User: How can a nanobody grip a site where exposed hydrophobic side chains lie among arginines, a glutamate and polar loops? The target is the phosphatase-like domain of a beta-lactamase hydrolase-like protein from Alphaproteobacteria.

Target: MDIRRISEDYAVSPQIAVEDVAAIKAAGFRSVVCNRPDGEDAGQPPVAAIAEAAKAAGLDFRHVPVVSGAMTMDDVTAMAAALKDLPGPVFAYCRSGTRSANLYGFIKERGL

Starting nanobody: EVQLVESGGGLVQTGDSLRLSCAASGSDVSDDIMAWFRQAPGKQRELVARVFTPELTYYADFAKVRFTISRDTAKQTVYLQMSSLRPEDTAVYYCAVREVLDLYWGQGTQVTVSS

In silico complex, binder last:
């Protein structure tokens, strides 16, 4: 599992498996956010399976999907709202972590 | 690994315009932020502008009025339109892409603005 920390409160990762959720909890994260729509790749774990594992591990979970290549300001606004609602530190993922990292960067740039 | 090739630099006079281009290959950069930096002799490399979408762009203060960044996602290309050039704009201009948190650079293209 390739965790890239951006701040004390936020880290990003490529796609995770259900089995990774226990390690995310053990690493001290309180919330998981998926920035990836279901069905992008064959064999991609459904977001529902990750959400269920996160809940079972005592983590908050939010799905804030961003279509690859098509991020909008509405996506940035939705993610900002989610980050305000969720206990930190937050673990966010998509296919590579890039969308998750960019969302956080734009939120901070805009003072959201 | 992404490869970046800049073009469009050259020698121009004060007041001229110039358009720089940078083509990305070797990976899909659709989710990446693309940027232009510049480095004048003896100075540190500095951000000129960066773009993801027209709504999500940023310009350094010196560039806000005179320079426009844009991209063509289908061609994987970023542009810098520079207008009203001044001698202090003389620098090597570098294209950059950020994948997750890692920066990748082109070789640079020289812009020289004479009086």
């Amino acid at each position: 599992m390739d965790i890239r920390r951006i701040s004390e409160d936020y880290a990003v990762s490529p796609q995770i498996a259900v089995e990774d959720v226990a390690a995310i909890k053990a690493a001290g994260f309180r919330s998981v956010v998926c920035n990836r729509p279901d069905g992008e790749d064959a064999g991609q774990p459904p977001v529902a399976a990750i959400a269920e594992a996160a809940k079972a591990a005592g983590l908050d979970f939010r799905h804030v999907p961003v279509v690859s290549g098509a991020m909008t300001m509405d996506d940035v606004t939705a993610m900002a709202a989610a980050l305000k609602d969720l206990p930190g530190p937050v673990f966010a993922y998509c296919r590579s972590g890039t969308r998750s990292a960019n969302l956080y960067g734009f939120i901070k740039e805009r003072g959201l | 690994e992404v490869q970046l090739v800049e073009s469009g630099g050259g020698l121009v006079q004060t007041g001229d315009s110039l358009r720089l281009s940078c083509a990305a290959s070797g990976s899909d950069v659709s989710d990446d932020i693309m940027a232009w930096f510049r480095q004048a002799p003896g100075k540190q490399r500095e951000l000129v502008a960066r773009v993801f979408t027209p709504e999500l762009t940023y310009y350094a203060d010196f560039a806000k009025v005179r320079f426009t960044i844009s991209r063509d996602t289908a061609k994987q290309t970023v542009y810098l339109q520079m207008s009203s050039l001044r001698p202090e704009d003389t620098a090597v201009y570098y294209c950059a892409v950020r994948e997750v948190l890692d920066l990748y650079w082109g070789q640079g293209t020289q812009v020289t603005v004479s009086s």

Reply: It has to cover nonpolar surface while giving partners to the polar groups it strips of water. All structures and binding effects here are computed predictions rather than measurements. Numbering is sequential along each chain, not an antibody scheme.

User: What does E55N+L56I do in CDR2?

Reply: Predicted affinity is lower. Binder Glu55 has a backbone hydrogen bond to target Arg110, whereas Asn55 holds no lasting contact. Ile56 keeps target Phe106 and adds Met73, but binder Arg98 loses its hydrogen bond to target Asn102. This trial cannot separate the two substitutions.

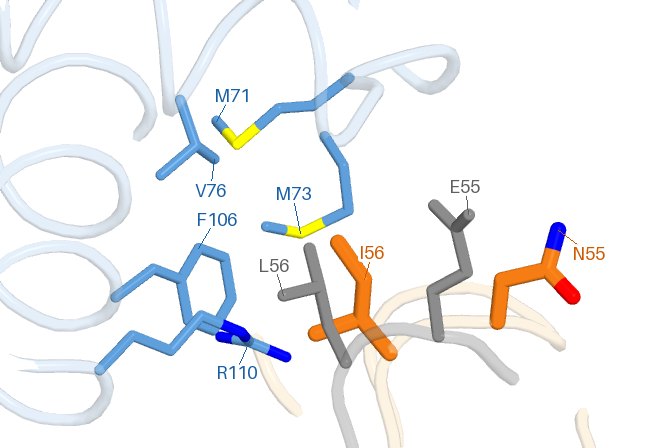
E55N+L56I near target Met73, Phe106 and Arg110, with old side chains gray, new ones orange and target residues blue. The close-ups each come from a single predicted structure, whose polar contacts are dashed; the text counts only contacts that most of the models share.

User: And Y58W+D102L?

Reply: The pair lowers predicted affinity. Either aromatic at binder position 58 only grazes target Glu109. In CDR3, uncharged Leu102 cannot keep Asp102's salt bridge to target Arg4, and hydrogen bonds elsewhere also disappear.

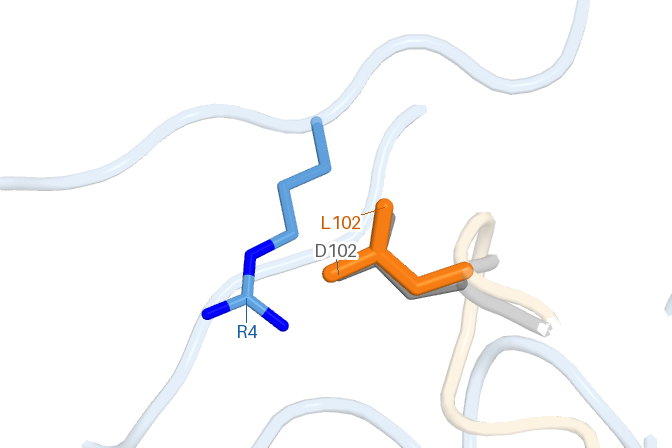
D102L beside target Arg4.

User: What about V100I in CDR3?

Reply: Predicted affinity is about the same. The larger isoleucine keeps target Gly97 and Thr98 and reaches Val12 and Ala101. However, the backbone hydrogen bond to Thr98 goes and binder Leu101 leaves target Arg4, perhaps cancelling the gain.

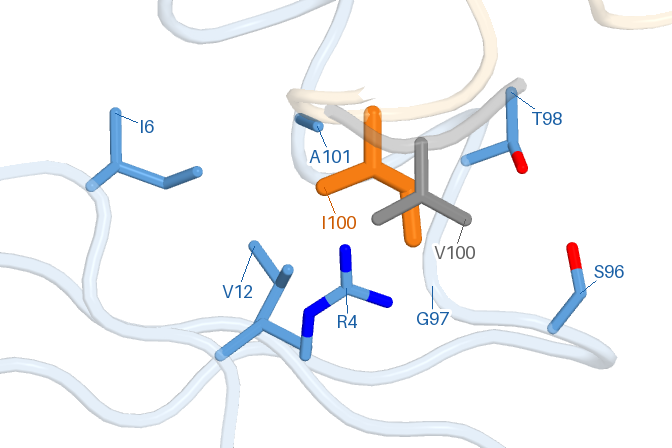
V100I among target Val12, Gly97, Thr98 and Ala101.

User: And L56I alone?

Reply: Predicted affinity hardly moves. Ile56 again adds target Met73 to Phe106, and the bonds to target Arg110 and Asn102 again vanish. That implicates E55N in the earlier decline, though those lost bonds do not explain it.

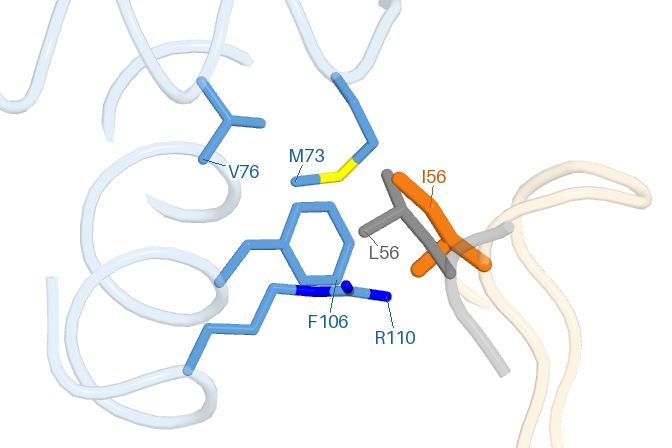
L56I near target Met73, Val76 and Phe106.

User: How does I33R+F52W fare?

Reply: Predicted affinity is much lower, and no reliable binding pose emerges. Originally, CDR1's Ile33 rests against target Asn102 and Phe106, and CDR2's Phe52 against Met71 and Phe106. Added charge, added bulk or both may be too much for this largely nonpolar patch.

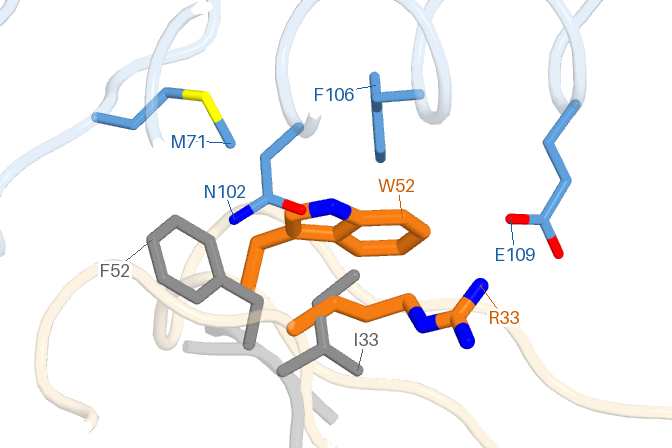
I33R+F52W with target Met71, Asn102 and Phe106.

User: What about E99S+L101T in CDR3?

Reply: This gives lower predicted affinity. Binder position 99 only brushes target Thr98 either way. Leu101 lies against target Arg4 and Ile6, while the shorter, more polar threonine scarcely reaches Arg4. Lost hydrogen bonds to target Thr98 and Asn102 may also contribute.

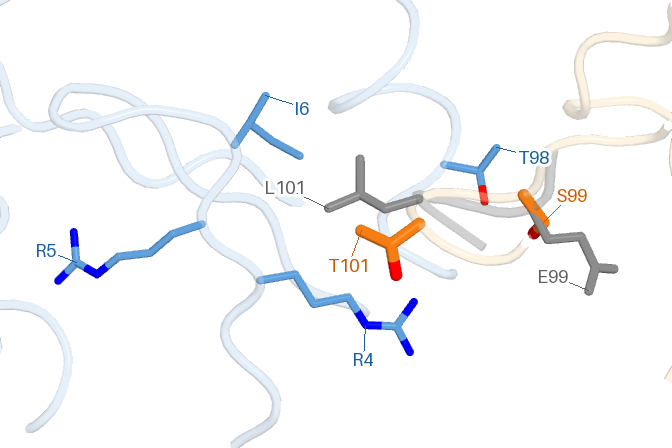
E99S+L101T near target Arg4, Ile6 and Thr98.

User: And D32H+D102E?

Reply: Predicted affinity comes out lower. His32 in CDR1 settles against target Thr98, which Asp32 only skims. Glu102 keeps its charge but loses the salt bridge to target Arg4, suggesting that length matters to that pairing. Binder Val100 also loses its backbone bond to Thr98.

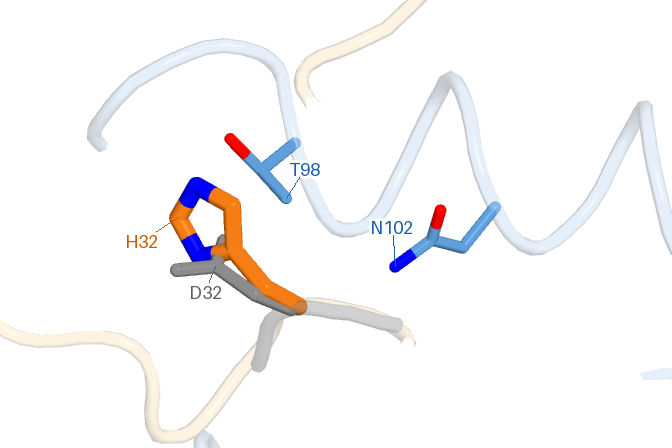
D32H beside target Thr98 and Asn102.

User: What does D31G do in CDR1?

Reply: It lowers predicted affinity sharply. Binder Asp31 forms a salt bridge with target Arg99, hydrogen bonds to Ser68 and the Gly69 backbone, and a bond from its own backbone to Asn102. Glycine removes the side chain, and the complex cannot be placed confidently.

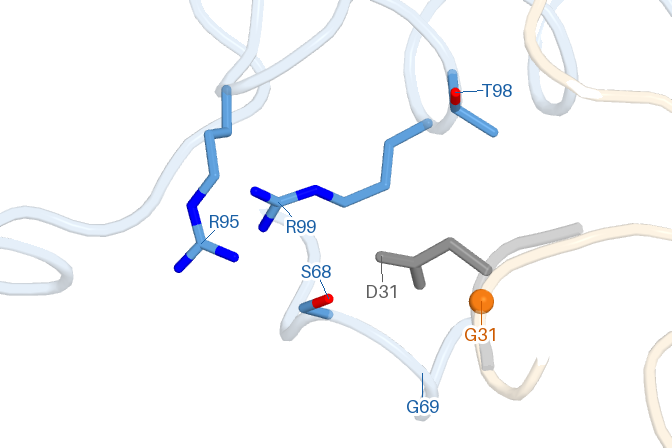
D31G by target Ser68, Gly69 and Arg99.

User: And D31L+L101I?

Reply: Predicted affinity is far lower, with no dependable pose. Leucine resembles aspartate in shape but cannot supply its polar side-chain bonds. That is the likely cause, although the substitution at 101, beside target Arg4 and Ile6, is not isolated.

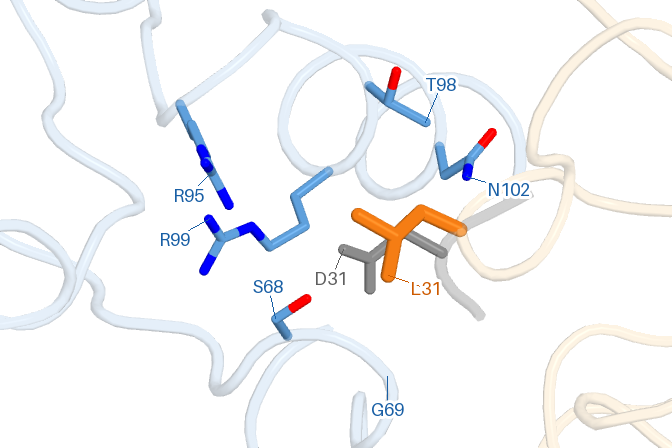
D31L by target Ser68, Arg99 and Asn102.

User: What about D31S?

Reply: Predicted affinity is again much lower, and the pose uncertain. Serine can hydrogen bond but has no charge to offer target Arg99, so this spot appears to need the carboxylate.

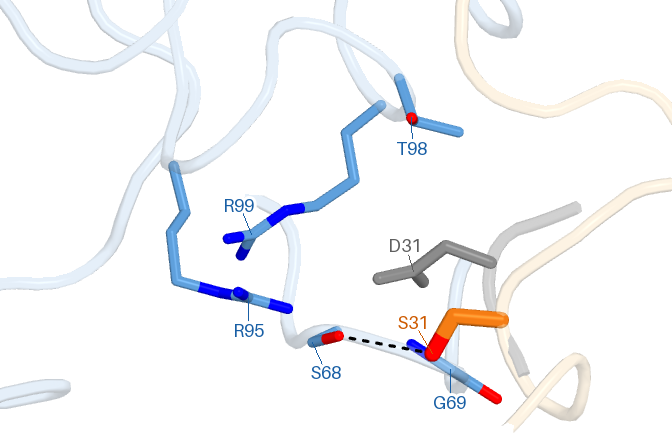
D31S near target Ser68, Gly69 and Arg99.

User: How does D32S+V100I fare?

Reply: Predicted affinity is higher, and this replaces the starting design as the current lead. Ile100 adds target Arg4, Val12 and Ala101 to valine's Gly97 and Thr98 packing. Ser32, like Asp32, only grazes target Thr98 and Asn102. Since V100I alone is neutral, D32S seems to help, by itself or in combination, though its contacts do not show how.

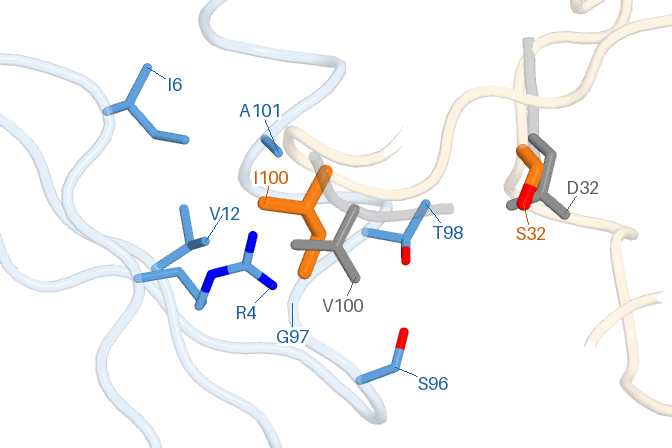
D32S+V100I with target Arg4, Val12, Thr98 and Ala101.

User: What does L101G do to the current lead?

Reply: It lowers predicted affinity. Glycine gives up leucine's contact with target Ile6, and binder Asp102 loses its salt bridge to target Arg4. A new backbone hydrogen bond from binder Ile100 to Arg4 apparently does not compensate.

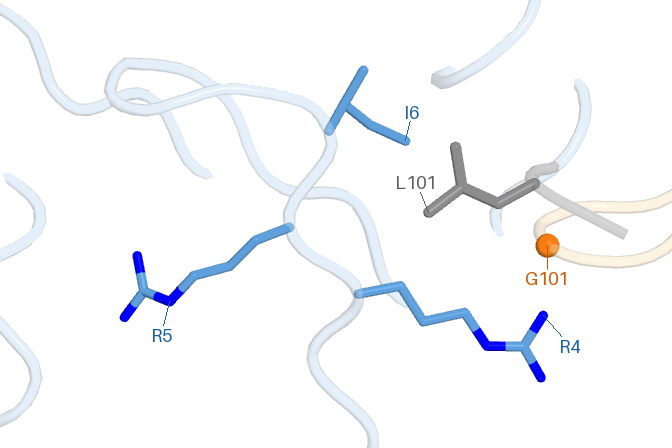
L101G beside target Arg4, Arg5 and Ile6.

User: And E99N+D102T?

Reply: The result is lower predicted affinity. Asn99 gains a hydrogen bond to target Thr98 that Glu99 lacks, and binder Asp28 bonds to target Ser96 and Thr98. Thr102 forfeits the Arg4 salt bridge, which may outweigh those additions.

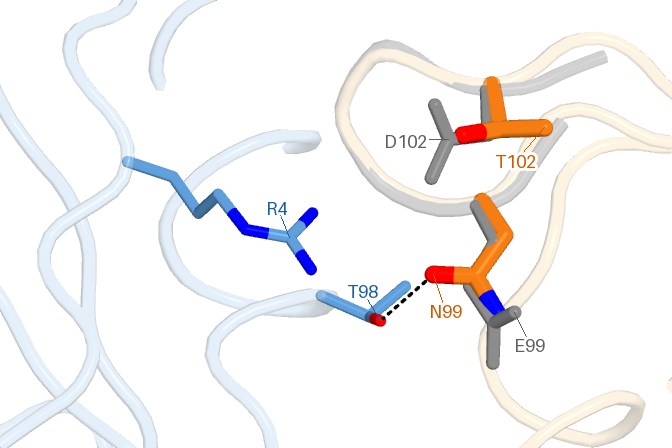
E99N+D102T with target Arg4 and Thr98.

User: What about R50N+L101E?

Reply: Predicted affinity is lower here too. Asn50 in CDR2 loses Arg50's salt bridge to target Glu109. Glu101 still touches target Ile6 but brings a charge to a hydrophobic neighbor. Either could be costly.

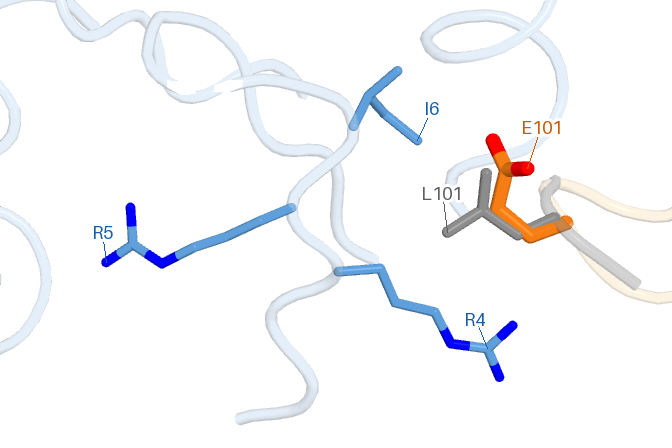
L101E near target Arg4 and Ile6.

User: And L56V+D102Q?

Reply: Together they lower predicted affinity. Val56 retains target Phe106, but neutral Gln102 drops the bridge to target Arg4. Packing also thins, as binder Ile33 leaves Phe106 and binder Leu101 leaves target Ile6.

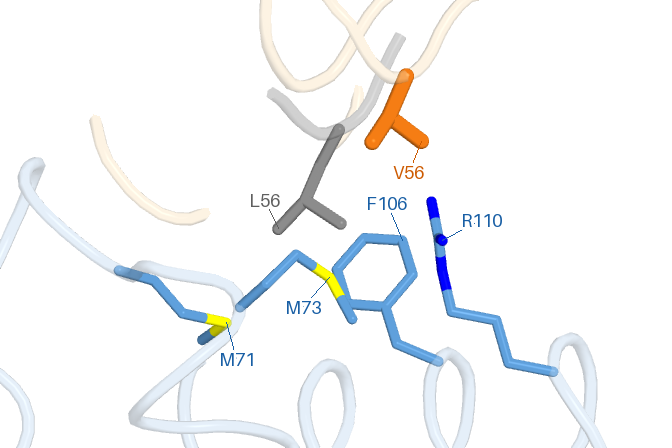
L56V near target Met71, Met73 and Phe106.

User: What does Y58K do in CDR2?

Reply: Predicted affinity is essentially unchanged, so the current lead stays. Tyrosine has no stable contact, while lysine forms a salt bridge with target Glu109. Binder Thr53 also engages target Ala70 and Met71. The contacts do not explain the lack of benefit.

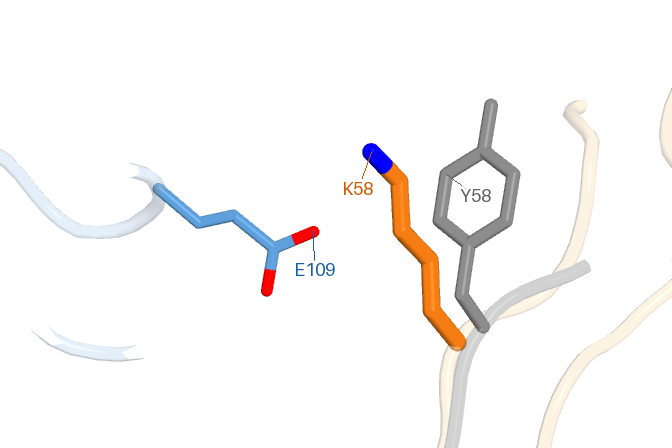
Y58K beside target Glu109.

User: How about F52L+L101G?

Reply: Predicted affinity is higher, making this the current lead. Leu52 covers target Met71 and Phe106 as phenylalanine does, while Gly101 leaves target Ile6 and the Arg4 salt bridge breaks. Binder Thr53 gains target Ala70 and a hydrogen bond to the Met71 backbone, and binder Asp28 pairs with target Arg95. Because L101G alone is unfavorable, F52L probably drives the gain, perhaps by letting CDR2 sit closer.

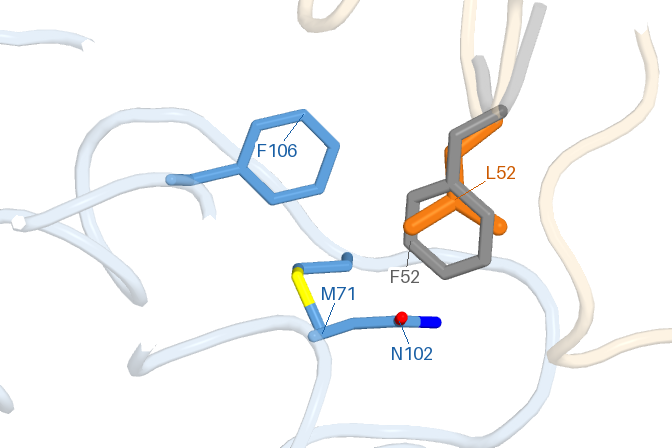
F52L with target Met71, Asn102 and Phe106.

User: And I33L?

Reply: Predicted affinity stays about level, and the substitution is not kept. Leucine only skims target Asn102 and Phe106, where isoleucine packs, so some looseness seems tolerable.

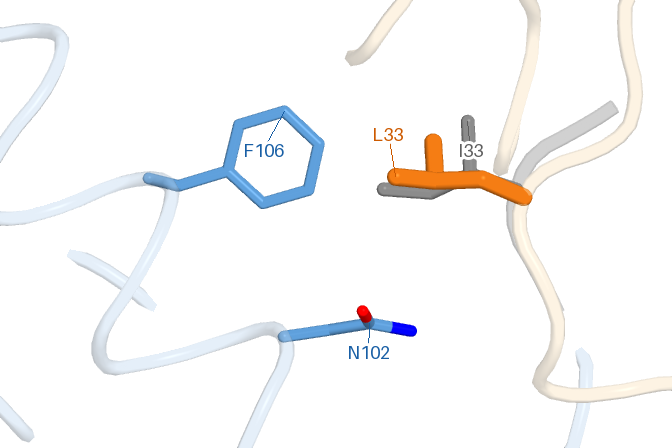
I33L beside target Asn102 and Phe106.

User: What does Y58K do on the current lead?

Reply: Now predicted affinity is higher, and the substitution is kept. Lys58 turns tyrosine's glancing contact with target Glu109 into a salt bridge, and binder Ile100 regains target Val12, lost with F52L+L101G. The same bridge brings no benefit in the earlier trial, so its value seems to depend on the surrounding sequence.

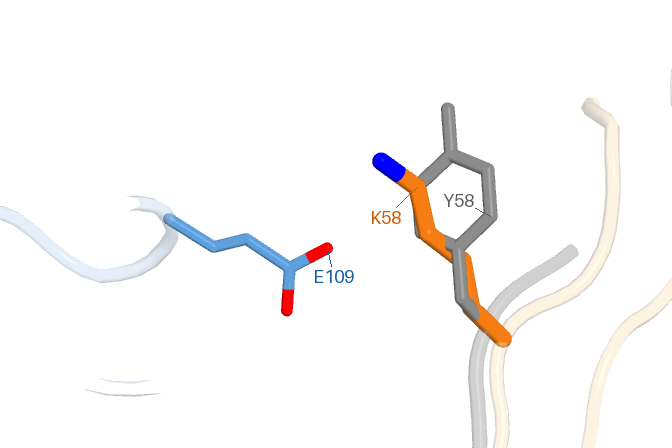
Y58K with target Glu109.

User: Which design is best overall, and what does this target want?

Reply: The best carries D32S+F52L+Y58K+V100I+L101G, with much higher predicted affinity than the start and a confidently modelled interface.

Final nanobody: EVQLVESGGGLVQTGDSLRLSCAASGSDVSDSIMAWFRQAPGKQRELVARVLTPELTKYADFAKVRFTISRDTAKQTVYLQMSSLRPEDTAVYYCAVREIGDLYWGQGTQVTVSS

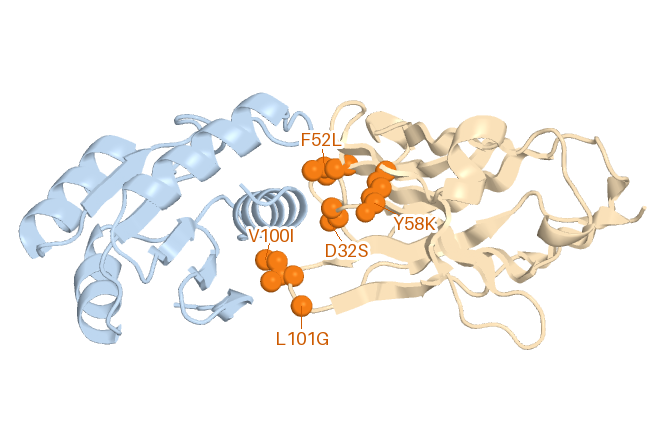
The final complex, target pale blue and binder pale orange, with side chains that differ from the start as orange spheres.

The predictions favor aspartate at binder position 31, facing target Ser68, Gly69 and Arg99. They favor medium aliphatic side chains at binder 33, 52 and 56 over the target's Met71 and Phe106 patch, with binder Thr53 and Glu55 bonding to the nearby backbone. Positive side chains at binder 50 and 58 suit target Glu109. Binder Ile100, accompanied by Ser32, suits the space between target Arg4, Val12, Thr98 and Ala101.

They disfavor replacing binder Asp31 and crowding the hydrophobic patch with I33R+F52W. Binder Asp102 is best retained: every trial replacing it has lower predicted affinity, although each includes another substitution and the final design lacks its salt bridge. Gly101 is supported only alongside Leu52, so substitutions need judging in the design that will carry them.